# Fitting a helical minibinder to NusB

How does a small protein grip a surface where oily side chains lie among charged and polar ones? Covering nonpolar groups is favorable in water, but a polar group that loses its water usually needs a new partner. This site on the transcription antitermination factor NusB, from the Microgenomates group, presents such a mixture across its helices and loops.

Target sequence: MKSKNDPRHQQRIKSIQALFAWGITGNLDDDTISPVIGEISKIDDLIKTAAPKWPIEQINKVELAILRYAIWELKNQPQTPPKVIIDEAIEISKEFCDTNSSAFVNAVLGNIYKKQNG

Starting minibinder, 91 residues long: MSPEERRREIARKFRVIRIFTGMTLEGLDAIGRTLRKDVRDIRASDSLGRGEKRRKIREAIERFHRDTRSTLKEHREKVRELLRAIRELAQ

The predicted pose of the binder on its target:
């Protein structure tokens, strides 16, 4: 199990926090998430397809931020193994949301990954 | 569920409340920074008349209130859900 002080883990948390704040205000105050926001429509379309029962506005905003960042990594960070990306998103969701949230995050990311590589 | 597992799960839910509250505070801080930036930019504009500046400032304040209410509502709802689950586990 990797340390919670791992720089990569902390950077993901920081990016997720920035996406959460952006989700509230619509204001891009932190340039580090600009690449994610530049693809937000495509990312949200993948979420809608993978979780059709859940309109985006009904998804918990912290879970949504976790999903958005993880999907961006899956699309844009080929040097990072997909299992690492998905496991990190699950771990963060357990820390920030609740155990039940990690099942939702896992199901959505699993569907997106399988569809892109199936 | 064993008594030990029950105690661990209660403790974990209290940790989630604390962490989610921290995220909520970060969101409120961003809302405040956005209002301050918007007011500063509007007041500094050379292209806006005085009446238009007042209108845009009023709109920025309205967004601040809307975003604040929504953020606090979501926090309240999530915490109530977690506290309910804690009460059920504690029985």
């Amino acid at each position: 199990m990797k340390s919670k002080n791992d720089p990569r883990h902390q950077q993901r948390i920081k990016s997720i926090q920035a996406l959460f704040a952006w989700g509230i205000t619509g204001n891009l105050d932190d340039d580090t998430i600009s690449p994610v926001i530049g693809e937000i429509s495509k990312i949200d379309d993948l979420i809608k397809t993978a979780a059709p029962k859940w309109p985006i506005e009904q998804i918990n905003k912290v879970e949504l931020a976790i999903l958005r960042y993880a999907i961006w990594e899956l699309k844009n960070q080929p040097q990072t193994p997909p299992k690492v990306i998905i496991d990190e998103a699950i771990e963060i969701s357990k820390e920030f949301c609740d155990t039940n949230s990690s099942a939702f995050v896992n199901a959505v990311l699993g569907n997106i990954y399988k569809k892109q590589n199936g | 569920m064993s008594p030990e597992e029950r105690r661990r799960e209660i403790a974990r839910k209290f940790r989630v409340i604390r962490i989610f509250t921290g995220m909520t505070l970060e969101g409120l801080d961003a809302i405040g920074r956005t209002l301050r930036k918007d007011v500063r930019d509007i007041r500094a504009s050379d292209s806006l008349g005085r009446g238009e500046k007042r209108r845009k400032i009023r709109e920025a304040i309205e967004r601040f209130h809307r975003d604040t209410r929504s953020t606090l509502k979501e926090h309240r709802e999530k915490v109530r859900e977690l506290l309910r689950a804690i009460r059920e586990l504690a029985q």

Every structure here is computed, and every effect comes from comparing the scores of predicted interfaces, with nothing measured. Each mutant is made from the running best and compared with it, and a mutation is carried forward only if it improves the design.

## 1. T68I

Can T68I matter, when Thr68 in the binder's second helix has no lasting contact with NusB? It can: the mutant is superior by the score and becomes the running best. Ile68 has no lasting contact either, but binder Phe20 now rests against target Cys97. Isoleucine suits a helix better than threonine does, so the benefit may come indirectly, through the binder's own structure.

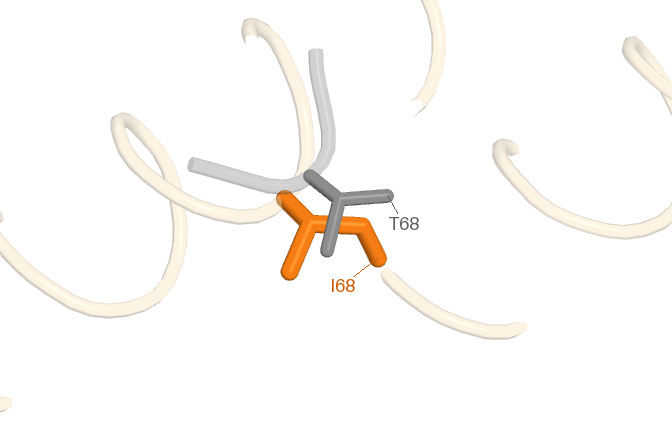
T68I, with no target residue near enough to draw; close-ups show the old side chain in gray, the new in orange and target residues in blue. Here and below, any dashes link polar atoms that lie close in one sampled model; a bond that most other predictions lack is treated as absent in the text.

## 2. R33N

What happens when R33N removes a charge from the binder's first helix? The mutant is far less likely to bind, by the model. Binder Arg33 forms a salt bridge with target Asp29, and with asparagine there the binder cannot be placed reliably. A short, neutral side chain presumably cannot replace that pairing.

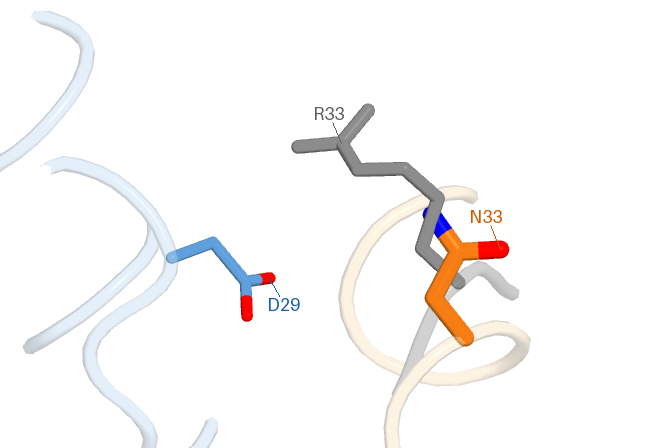
R33N, shown with target Asp29.

## 3. R12P

And R12P, near the start of the same helix? It is predicted to destabilize the complex greatly. Binder Arg12 pairs with target Asp98 and hydrogen-bonds to Thr99, whereas the mutant has no dependable docked arrangement. Proline both removes the charge and tends to break helices, and this comparison cannot separate the two effects.

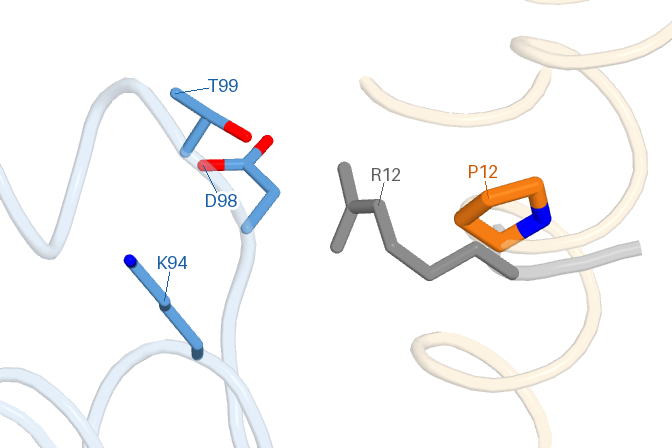
R12P, shown with target Lys94, Asp98 and Thr99.

## 4. E26Y

What does an aromatic ring do midway along the first helix, in E26Y? The modelled interaction gets much stronger, making this the running best. Binder Glu26 has no regular partner on NusB, but Tyr26 lies against target Gln17 and Ala21. The broad ring probably covers a stretch of helix that a charged, well-hydrated glutamate leaves exposed.

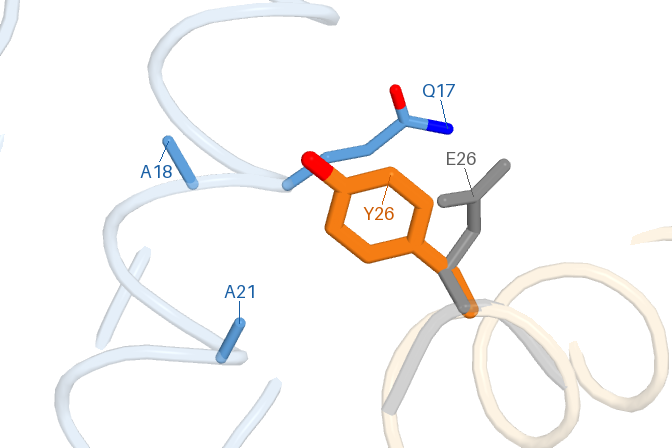
E26Y beside target Gln17, Ala18 and Ala21.

## 5. K78Y

How does tyrosine fare in the second helix, as K78Y? This mutant is inferior by the score. Binder Lys78 leans on target Cys97 and hydrogen-bonds to its backbone and to Ser101. Tyr78 trades these for a bond to the backbone of target Asp98.

Elsewhere, binder Arg12 gains a bond to the backbone of target Lys94, but binder Val16 and Phe20 lose their packing against target Asp98 and Cys97, respectively. The rigid ring seems to unsettle a region that flexible lysine fits.

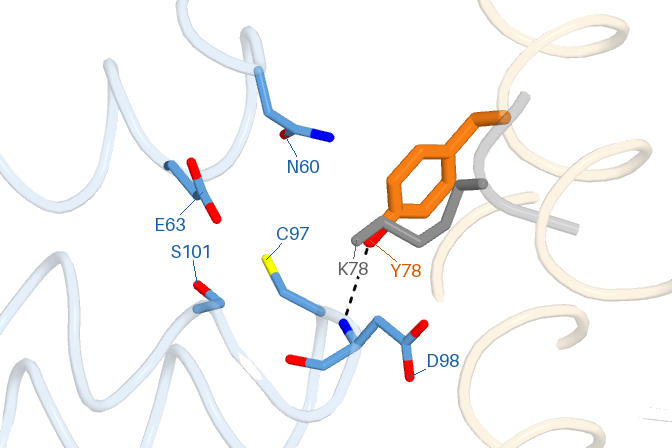
K78Y among target Asn60, Glu63, Cys97, Asp98 and Ser101.

## 6. I31T

Suppose I31T makes a first-helix side chain smaller and more polar: what follows? The score is essentially level, so the running best stands. Binder Ile31 touches target Ile24, while Thr31 touches Thr25 instead, and binder Glu74 loses its salt bridge to target Lys61. Neither lost contact appears indispensable.

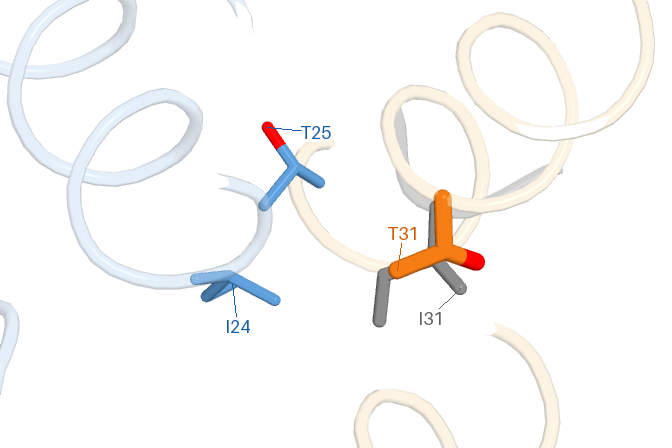
I31T beside target Ile24 and Thr25.

## 7. F20Y

What is one hydroxyl group worth, added to the first helix by F20Y? It is predicted to stabilize the complex, and the mutant becomes the running best. Binder Tyr20 keeps the phenylalanine's contacts with target Val62 and Cys97 and adds a hydrogen bond to target Asn60. The likely advantage is that the ring holds its nonpolar seat while its tip finds a polar partner.

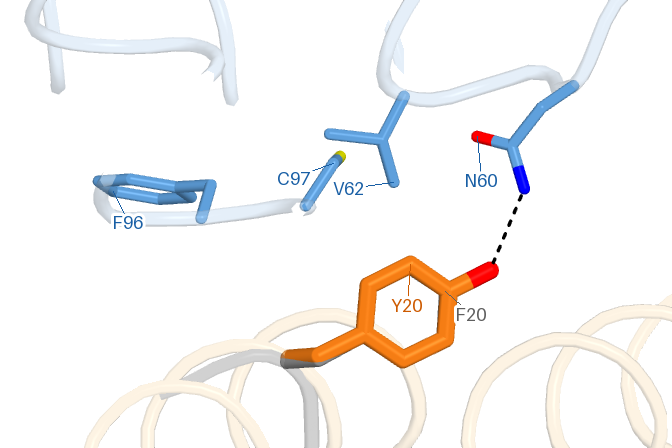
F20Y with target Asn60, Val62, Phe96 and Cys97.

## 8. K37M

Does K37M, which removes a charge late in the first helix, change anything? The modelled interaction stays about as strong, and lysine is retained. Binder Lys37 and Met37 both only graze target Asn27, so there is probably little to gain or lose.

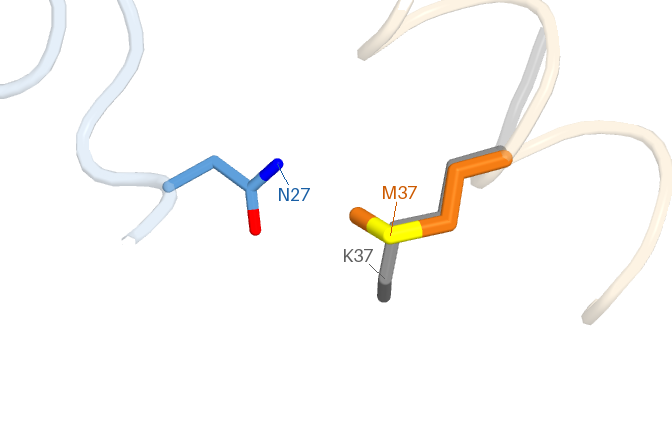
K37M near target Asn27.

## 9. D67N

What if D67N turns a second-helix acid into its amide? By the model, binding is about as likely as before, and aspartate stays. Binder Asn67 sits against target Ile24 just as Asp67 does, and also hydrogen-bonds to its backbone. That bond may merely repay the cost of displacing water.

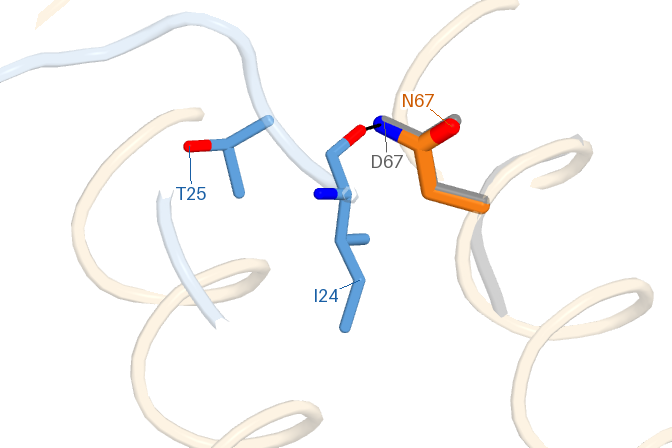
D67N with target Ile24 and Thr25.

## 10. V16Y

How does the interface respond when V16Y enlarges a first-helix side chain? The modelled interaction gets much weaker. Binder Val16 nestles against target Cys97 and Asp98, but Tyr16 keeps only the Asp98 contact. Binder Arg12 loses its salt bridge to that aspartate, and binder Glu81 brings a negative charge near it.

Binder Glu9 and Arg12 do escape like-charged target neighbors, apparently without making up the loss. The ring is probably too bulky here and shifts the surrounding side chains.

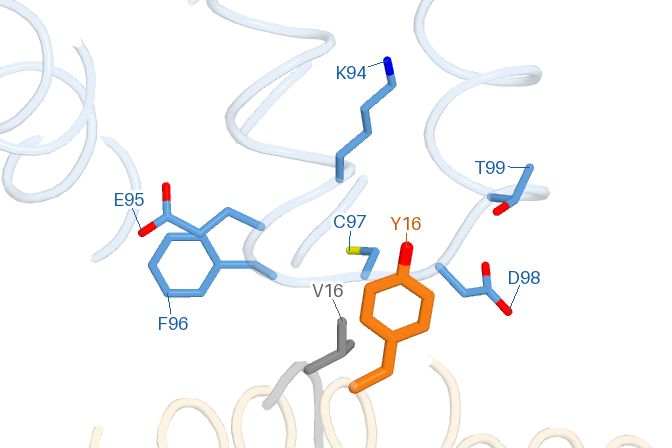
V16Y with the target stretch from Lys94 to Thr99.

## 11. T34V

What comes of T34V, which exchanges a hydroxyl for a methyl in the first helix? Predicted stability hardly moves, and the mutation is not kept. Binder Thr34 contacts target Thr25 and hydrogen-bonds to Asn27. Val34 touches both without the bond, while binder Lys78 loses its packing against target Cys97. Valine's similar shape may be enough at this position.

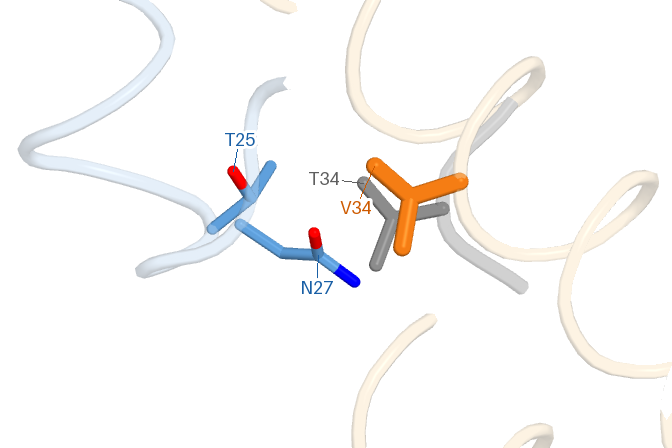
T34V beside target Thr25 and Asn27.

## 12. K37H

Back at binder position 37, what does K37H do? The mutant is on a par with the running best by the score, and is set aside. His37 gives up lysine's glancing contact with target Asn27, and binder Lys78 again stops packing against target Cys97. As with methionine, the result suggests a peripheral position.

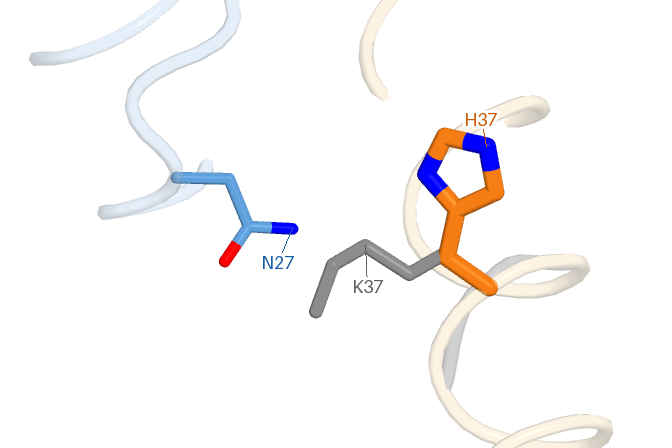
K37H near target Asn27.

## 13. G27I

What happens when G27I gives a first-helix glycine a branched, nonpolar side chain? By the model, binding becomes far less likely. Binder Gly27 just brushes target Phe20 and Ile24, and the isoleucine mutant yields no trustworthy placement. Crowding is a plausible cause, since glycine may let the helices approach closely, but there are no mutant contacts to confirm it.

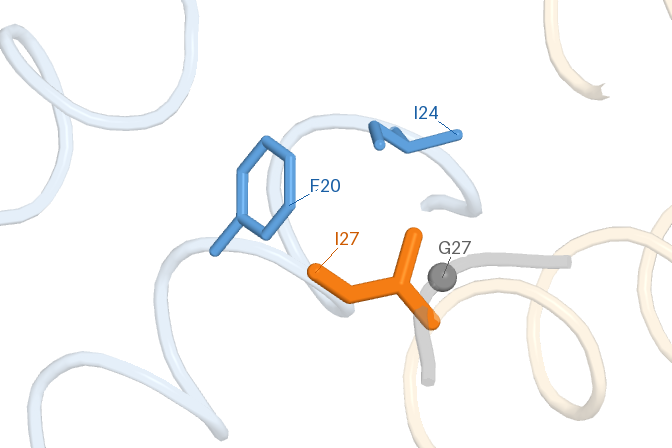
G27I with target Phe20 and Ile24.

## 14. I19N

How does I19N, a polar swap in the first helix, play out? It leaves the modelled interaction roughly unchanged, so isoleucine remains. Binder Ile19 rests on target Glu95 and Phe96. Asn19 keeps the Phe96 contact and hydrogen-bonds to the Glu95 backbone, while binder Val16 also reaches Phe96. These gains may offset the loss of nonpolar surface.

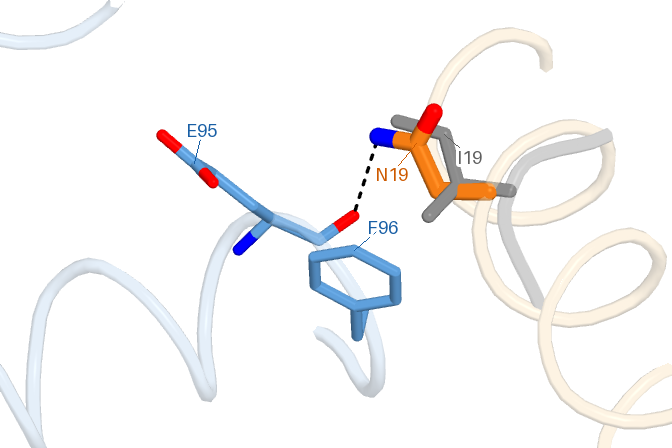
I19N beside target Glu95 and Phe96.

## 15. E74Q

What is the effect of neutralizing a second-helix glutamate with E74Q? The complex is predicted to be about equally stable, and glutamate is retained. Binder Gln74 loses the salt bridge and packing that Glu74 makes with target Lys61, but still bonds to that residue's backbone and touches target Asn60. As I31T also suggests, this particular salt bridge seems to contribute little.

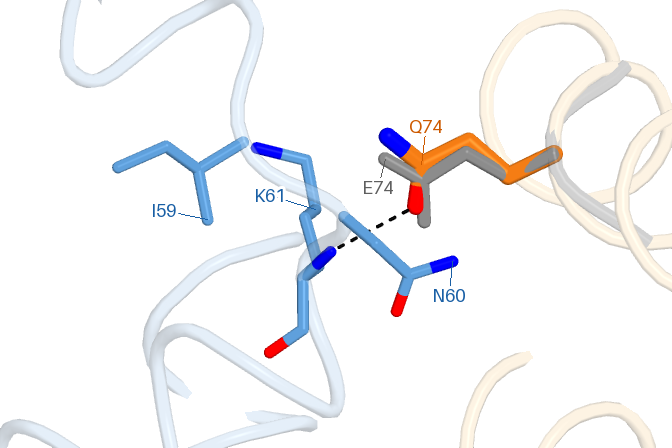
E74Q with target Ile59, Asn60 and Lys61.

## 16. T34N

And an amide at binder position 34, through T34N? The score is much the same, leaving threonine in place. Asn34 preserves the contact with target Thr25 and the hydrogen bond to Asn27, and now lies against Asn27 too. With threonine, valine and asparagine all comparable, the position appears tolerant of modestly sized side chains.

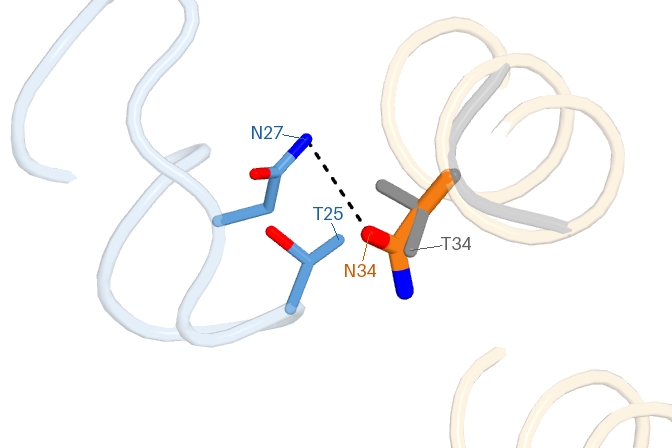
T34N beside target Thr25 and Asn27.

## 17. K78Y

How does K78Y fare now that the binder carries Tyr20? It is again predicted to destabilize the complex. Tyr78 bonds to the backbone of target Asp98 in place of lysine's contacts with Cys97 and Ser101. Binder Tyr20 also comes away from target Cys97, and binder Glu74 from target Asn60. A similar loss in both backgrounds suggests that lysine's reach and flexibility suit this spot.

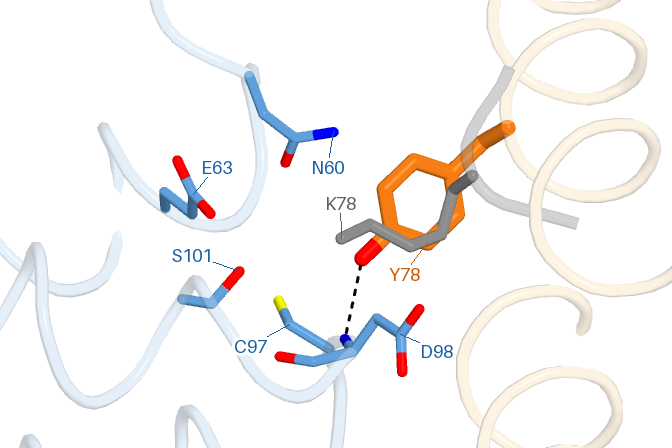
K78Y among target Asn60, Glu63, Cys97, Asp98 and Ser101.

## What does NusB want from a binder?

The overall best design is F20Y/E26Y/T68I, which is far superior to the start by the score and has a confidently predicted interface.

Final sequence: MSPEERRREIARKFRVIRIYTGMTLYGLDAIGRTLRKDVRDIRASDSLGRGEKRRKIREAIERFHRDIRSTLKEHREKVRELLRAIRELAQ

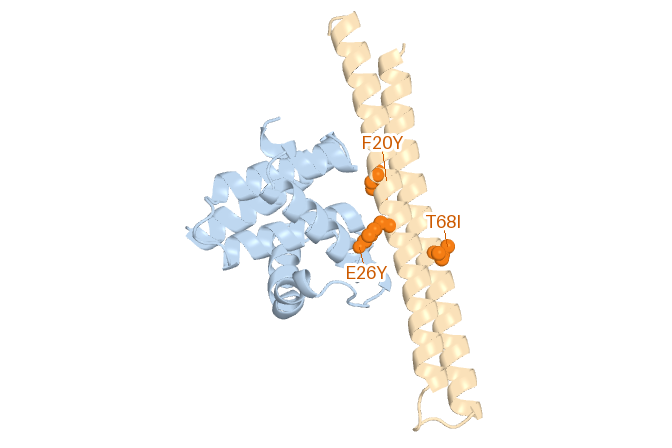
The final complex, with the target in pale blue, the binder in pale orange and side chains that differ from the start as orange spheres.

The predictions favor aromatic rings where there is surface for them to cover. Binder Tyr26, the largest gain, lies over target Gln17 and Ala21, while binder Tyr20 combines packing against target Val62 and Cys97 with a hydrogen bond to Asn60. Between them, binder Met23 contacts target Gln17, Phe20, Val62 and Phe96, although no mutant tests it. Away from direct contact, isoleucine is preferred to threonine at binder position 68.

Around this center, the predictions favor long, positively charged binder side chains: Arg12 at target Asp98, Arg33 at target Asp29, and Lys78 at target Cys97 and Ser101. Binder positions 19, 31, 34, 37, 67 and 74 accept the substitutions tried without benefit, so an extra hydrogen bond or salt bridge is no guarantee of stronger predicted binding.

The changes to avoid, by the model, are proline at binder position 12, asparagine at 33, tyrosine at 78, and added bulk at 16 or 27, where compact valine and glycine appear to let the two surfaces meet.